How can a nanobody grip a surface where greasy and charged groups lie side by side? This site on adenylate kinase from Verrucomicrobiota mixes leucines and isoleucines with arginines and acidic residues, across both helices and loops. Covering nonpolar surface is generally favorable, but burying a charge without a partner is costly.

Target sequence: MNQLRSLNIEHVSLAELIRQEISRGSSLGSTVERTLRQESLLSDETSIALARRWFWSRKPDAGFALTGFPATLLQAKVFDEWLDARDENLTGVIAAADSSESLVEHYRTLGLLLEGEALSAA

Starting nanobody: QLQLVESGGGLVQAGGSLRLSCTASGSSYPMGWFRQGPGKEREFVASIIGREGRTYYADSVKGRFTISRDNAKNTLYLQMNSLKSEDTAVYYCAAIYSPRSVDSALHWGKGTRVTVSS

Predicted starting complex, target first:
Amino acid sequence: MNQLRSLNIEHVSLAELIRQEISRGSSLGSTVERTLRQESLLSDETSIALARRWFWSRKPDAGFALTGFPATLLQAKVFDEWLDARDENLTGVIAAADSSESLVEHYRTLGLLLEGEALSAA
Amino acid sequence: QLQLVESGGGLVQAGGSLRLSCTASGSSYPMGWFRQGPGKEREFVASIIGREGRTYYADSVKGRFTISRDNAKNTLYLQMNSLKSEDTAVYYCAAIYSPRSVDSALHWGKGTRVTVSS
């Protein structure tokens, strides 16, 4: 327990980023809220925009556990580019139950896929 | 501000049926049902997404539970048939942005308790 706190691991979820952006009242927040009110899922571009704000504001030497993003192959490829730009690597990926086959295969091919899918619920 | 109120929970014998309701105040969002059994993590049960009403179900409830909604009343329903003791849980309604993940919940209701006795 104390060892994890000393590692400065930030826990972030796309749900938290969504709530924060809506609360901020930004144009992105308005787009997200409008999409949800139409009972639609978020587009790749909207999800990327939310995650981008968080990713580029964090310190590179801090670890993170991110949930809810990436959710599609396109989102994953964009995330790969951000990590490459900062010379960072993921330790591992746990696939959510509803992950597409192409997304799972992407991370399997990179050697990052972990078999403990029970943790995707967090 | 979105508020979600669940109702319809109670005690029911195994093999029985129960219908849960969730009334949303405010805007219509994609919604789903989740549950948390004793000593267990909260888990996905069912969701209904889009104007055409596409439905998703956890494998453990598929064929026994039916999710539906009444947009005029801004109410979400969960019809639970052939109930088993394993279905004993607090059932939560949630506004969601993705069809299956507990992580996708933006707003939670307070829950309604379902107890299935053998």

Every structure and every change in binding here comes from computation, and none is confirmed by measurement. Numbering is sequential along each chain, not by an antibody scheme. Each trial makes its swaps on the baseline, the best design so far.

## Trial 1: S27W/Y97L

The S27W/Y97L variant is predicted to bind less strongly than the baseline. Originally, binder S27 hydrogen-bonds to target R37, and binder Y97 rests against target L14, A15 and I18. The variant has no reliable placement on the target. Leucine may cover that nonpolar patch less well than a ring, though the bulky tryptophan could also be responsible.

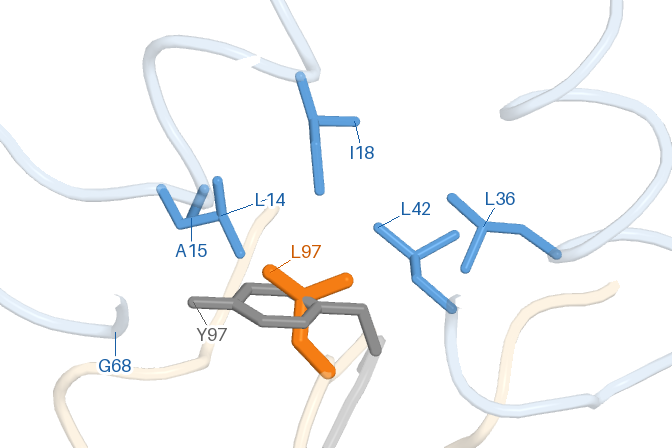
Y97L beside target L14, A15 and I18, with the old side chain gray, the new one orange and target residues blue. Throughout, dashed lines are the polar contacts of just the one model drawn; a bond that most other predictions lack is treated as absent in the text.

## Trial 2: I49F/Y97G

The I49F/Y97G change decreases predicted affinity. Binder I49 only grazes target E39 and L41, and phenylalanine adds bulk there, while glycine removes the ring at 97 altogether. No dependable complex emerges, so the two effects cannot be separated.

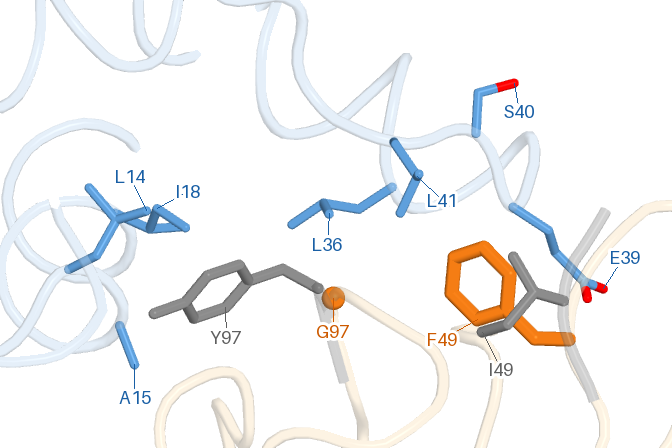
Y97G and I49F with target L14, A15, I18, E39 and L41.

## Trial 3: Y29D/Y97K

The binder with Y29D/Y97K is a weaker predicted hit than the baseline. Binder Y29 normally lies against target L36 and R37 and hydrogen-bonds to E33. Both swaps put charges where rings cover nonpolar atoms, a plausible cost, although the new contacts are uncertain.

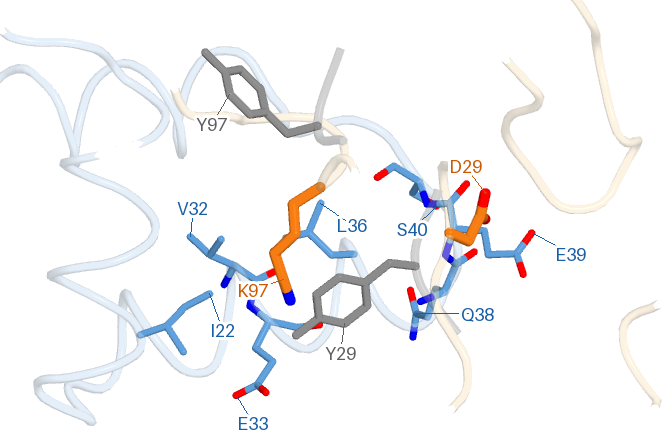
Y97K and Y29D, laid onto the earlier pose, with target I22, E33, L36 and E39.

## Trial 4: Y29E/G50N

The Y29E/G50N pair roughly matches the baseline in the prediction. Binder E29 still touches target L36 but gives up E33 and R37. Binder N50 replaces glycine's backbone-to-backbone bond to target E39 with another hydrogen bond and packing. Binder S28 and P30 gain packing against target E39 and L41, respectively, perhaps offsetting the losses. The swaps are not kept.

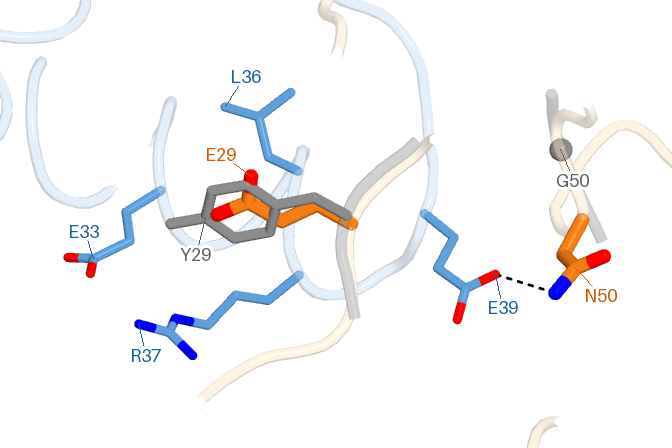
Y29E and G50N with target E33, L36, R37 and E39.

## Trial 5: G50P/R51Y

The G50P/R51Y variant is expected to bind about as strongly as the baseline. Proline has no backbone NH, and position 50 trades its hydrogen bond to target E39 for packing. Binder 51, which previously just brushes target Q38, takes over the backbone bonding to E39 and touches S40. That may compensate, although binder Y29 loses its bond to target E33. The baseline stays.

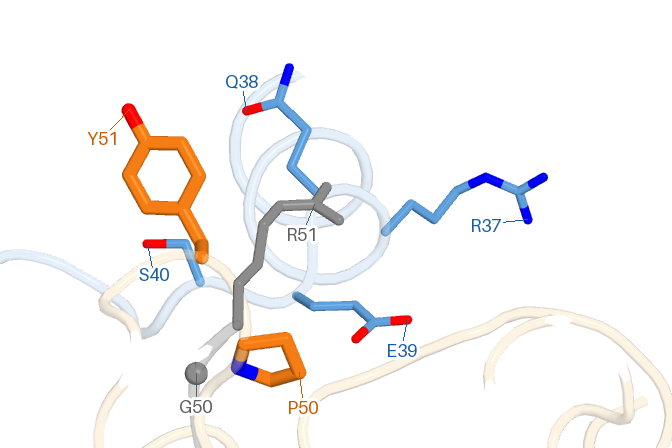
R51Y and G50P with target R37, Q38, E39 and S40.

## Trial 6: S28T/Y97I

The S28T/Y97I change lowers computed affinity. Binder S28 hydrogen-bonds to target E39, and threonine retains a hydroxyl. Isoleucine at 97 is the more drastic swap, replacing a flat ring with a short branched chain. It is the likelier cause, but there is no trustworthy pose to check.

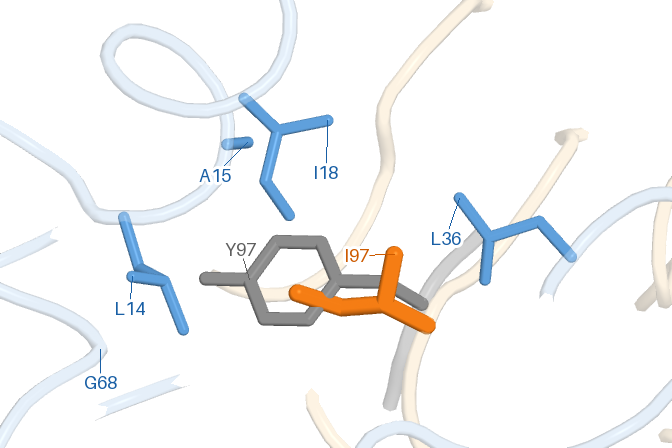
Y97I with target L14, A15 and I18.

## Trial 7: I49N/V102W

With I49N/V102W, the binder is a weaker hit in the prediction. In the baseline, binder I49 makes only glancing contact and V102 has no consistent partner. The variant's placement is uncertain, and these sparse contacts do not explain the decline.

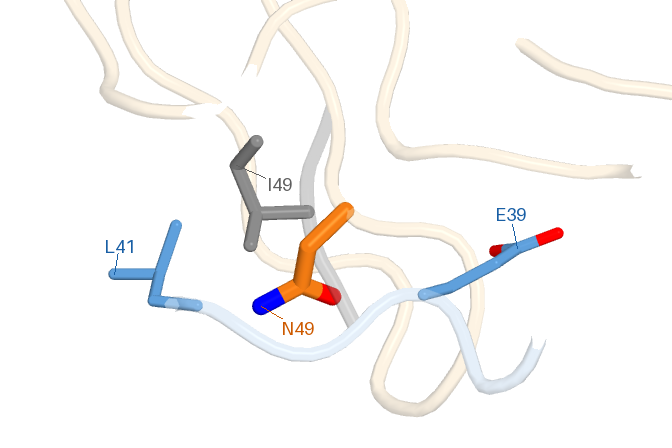
I49N, laid onto the earlier pose, with target E39 and L41.

## Trial 8: S28I/L106D

The S28I/L106D pair is predicted to underperform the baseline. Isoleucine removes the hydroxyl beside target E39, and aspartate puts a charge where binder L106 covers target A15 and I18. Either could hurt, and the new arrangement is unresolved.

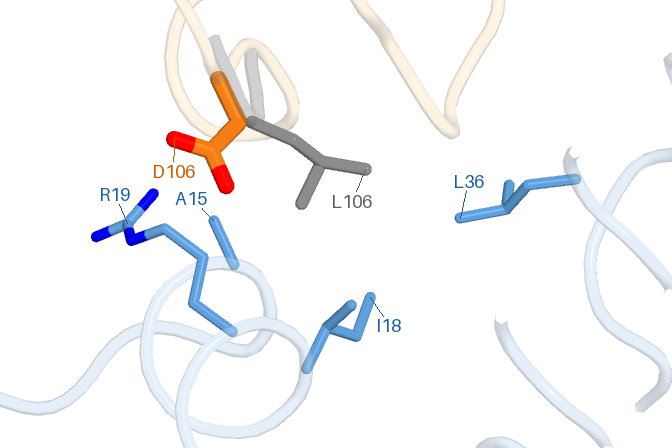
L106D, laid onto the earlier pose, with target A15, I18 and R19.

## Trial 9: S28T/I49T

The S28T/I49T variant is predicted to bind more strongly and becomes the baseline. Binder T28 packs against target E39 instead of hydrogen-bonding, and T49 meets target L41 more fully than isoleucine does. Elsewhere, binder P30 gains target S40 and L41, and binder Y97 forms a backbone-to-backbone hydrogen bond with target L42, while binder Y29 loses its bond to E33. Together, the two threonines may let the target loop settle closer.

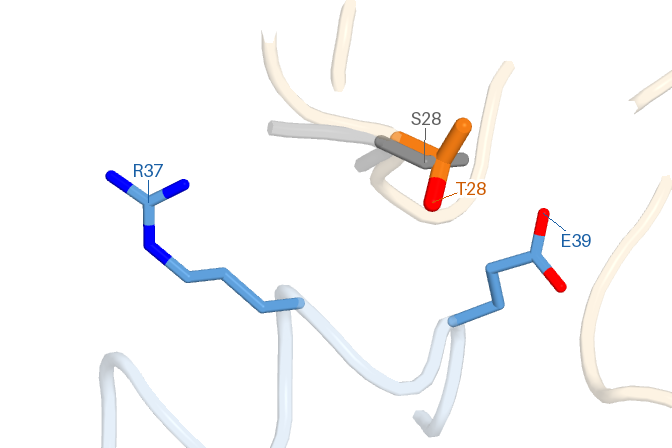
S28T with target R37 and E39.

## Trial 10: T28F/P30L

The T28F/P30L change sharply decreases predicted affinity. Binder P30 nestles among target L36, E39, S40 and L41, with T28 also against E39. Larger side chains may not fit this snug region, though no credible pose is available to show a clash.

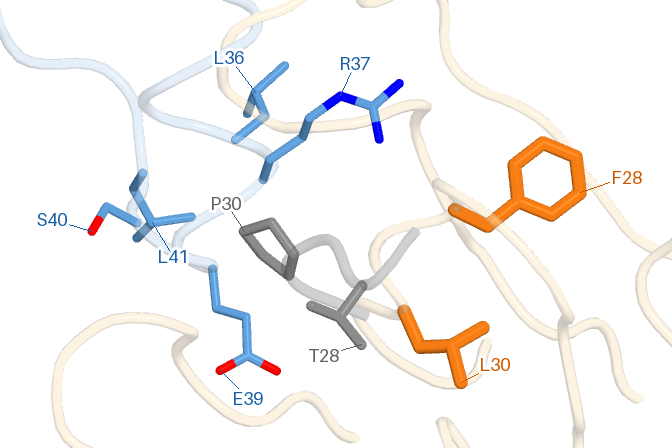
P30L and T28F, laid onto the earlier pose, with target L36, E39, S40 and L41.

## Trial 11: Y29F/Y97K

The binder with Y29F/Y97K is a far weaker predicted hit. Phenylalanine preserves the ring that meets target L36 and R37, whereas lysine brings charge to the position facing target L14, A15, I18 and L42. Chemistry points to the lysine, but the variant's contacts cannot be assigned.

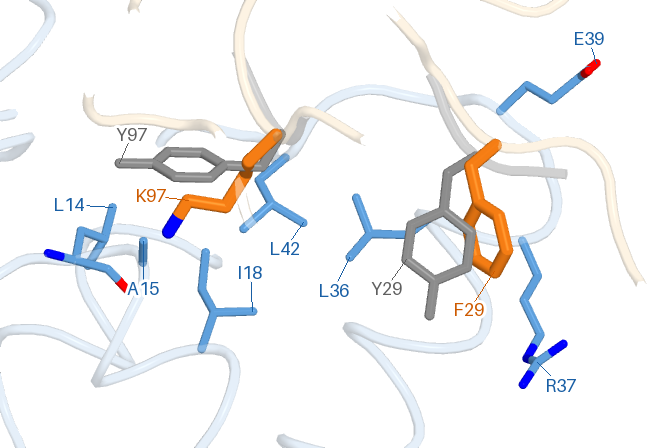
Y97K and Y29F, laid onto the earlier pose, with target L14, I18, L36, R37 and L42.

## Trial 12: P30R/T49V

The P30R/T49V pair falls far below the baseline in the prediction. Valine resembles threonine in shape but removes the hydroxyl from a residue touching target L41. Arginine replaces the compact proline with a long charged chain, probably the greater disturbance. The bound geometry is uncertain.

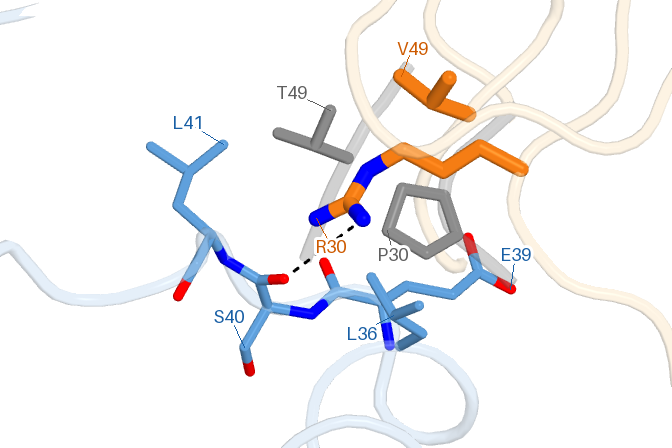
P30R and T49V with target L36, E39, S40 and L41.

## Trial 13: T28K/P99D

The T28K/P99D variant is expected to bind more strongly, and both swaps carry forward. Binder K28 keeps the contact with target E39 and may add charge attraction, although no salt bridge is modelled. Binder D99 touches target L41, as proline does. Binder I96 gains target L41 and D103 gains target G68, while R100 loses target D98. Removing proline may allow this binder loop to rearrange.

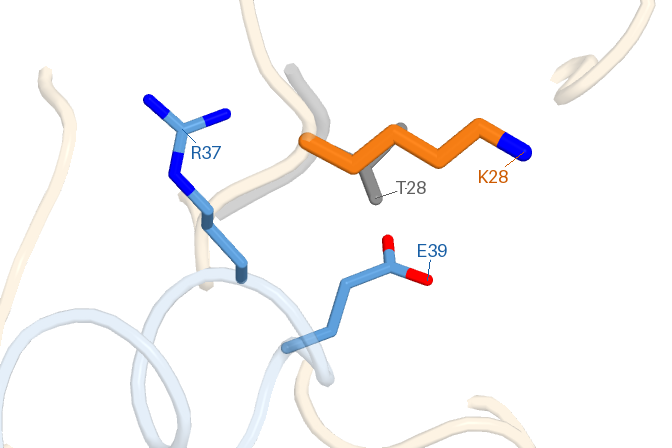
T28K with target R37 and E39.

## Trial 14: D99I/D103S

The D99I/D103S change reduces modelled affinity. Binder I99 still contacts target L41, but S103 only skims target A15 and G68, where aspartate sits against G68. That loosening may explain the result, or position 99 may prefer a polar residue despite its leucine neighbor.

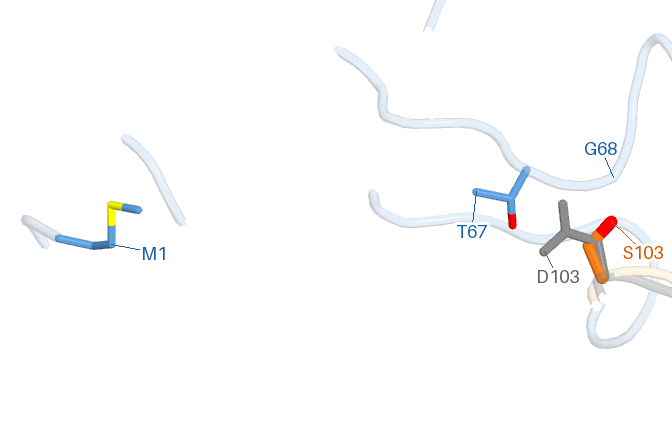
D103S with target M1, T67 and G68.

## Trial 15: Y97I/S101H

With Y97I/S101H, the binder is a much weaker computed hit. Binder S101 scarcely reaches target D98, whereas Y97 supplies broad nonpolar packing and the backbone bond to target L42. The variant cannot be placed reliably, but the decline fits every earlier replacement of Y97.

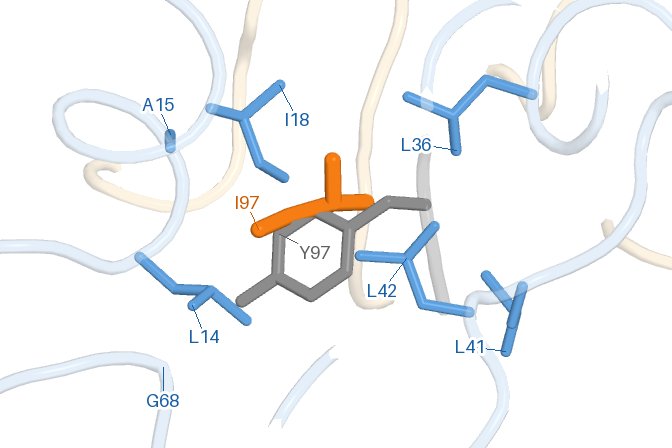
Y97I with target L14, A15, I18 and L42.

## Trial 16: S98G/S101R

The S98G/S101R pair is predicted to outperform the baseline and replaces it. Binder position 98 remains in marginal contact with target L41. Binder R101 reaches farther than serine, lying against target A71 and D98, and binder V102 gains a backbone hydrogen bond to that aspartate. A positive side chain plausibly suits this acidic spot, and glycine may help the loop bend.

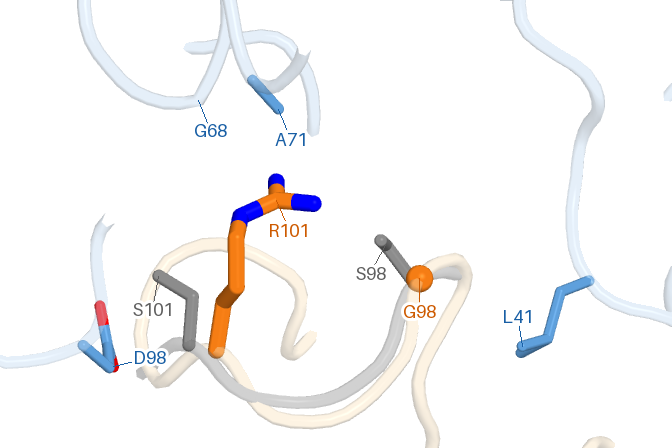
S101R and S98G with target L41, A71 and D98.

## Trial 17: S27R/Y29N

The S27R/Y29N variant is predicted to bind far less strongly than the baseline. Binder R27 still touches target R37, but replaces serine's hydrogen bond with a close approach of like charges. Binder N29 hardly reaches target L36, which tyrosine covers. The contacts just gained by binder R101 and V102 also vanish, suggesting that the disturbance spreads across the interface.

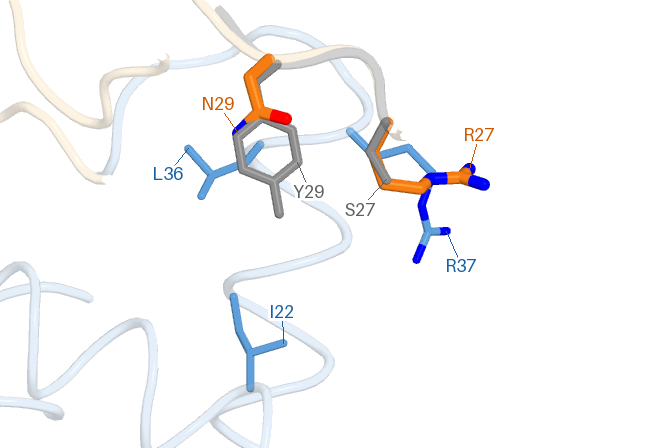
Y29N and S27R with target I22, L36 and R37.

## The resulting design

The best design comes from trial 16 and ranks far above the start in predicted binding. It carries S28K/I49T/S98G/P99D/S101R.

Final sequence: QLQLVESGGGLVQAGGSLRLSCTASGSKYPMGWFRQGPGKEREFVASITGREGRTYYADSVKGRFTISRDNAKNTLYLQMNSLKSEDTAVYYCAAIYGDRRVDSALHWGKGTRVTVSS

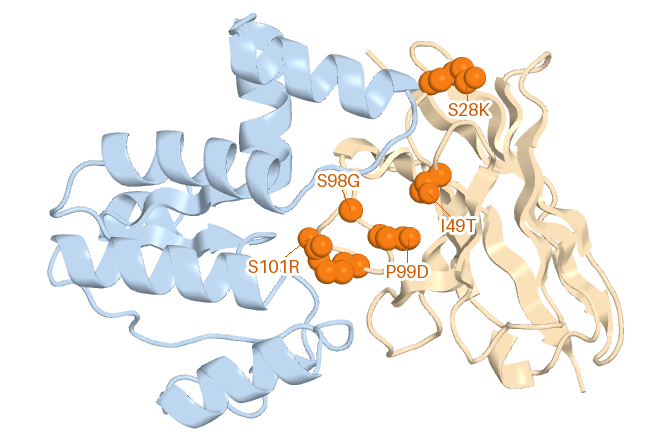
The whole final complex, with the target pale blue, the binder pale orange and side chains that differ from the start as orange spheres.

## What this target wants

Because the swaps come in pairs, preferences at single positions are inferences. The predictions favor a nonpolar core on the binder: aromatic Y97 against target L14, A15, I18 and L42, aliphatic L106 against A15 and I18, and compact P30 against L36 and the E39 to L41 loop.

Around that core, they favor complementary polar residues. Small binder S27 hydrogen-bonds to target R37. Target E39 receives packing from binder K28, a salt bridge from R69 and a backbone bond from G50. Binder T49 and D99 meet target L41, D103 meets target G68, and R101, accompanied by G98, reaches target D98. Binder positions 29, 50 and 51 tolerate some change when contacts with target L36 and E39 survive.

The predictions argue against replacing Y97, enlarging P30, putting charge on the nonpolar helix patch, or setting a positive side chain beside target R37.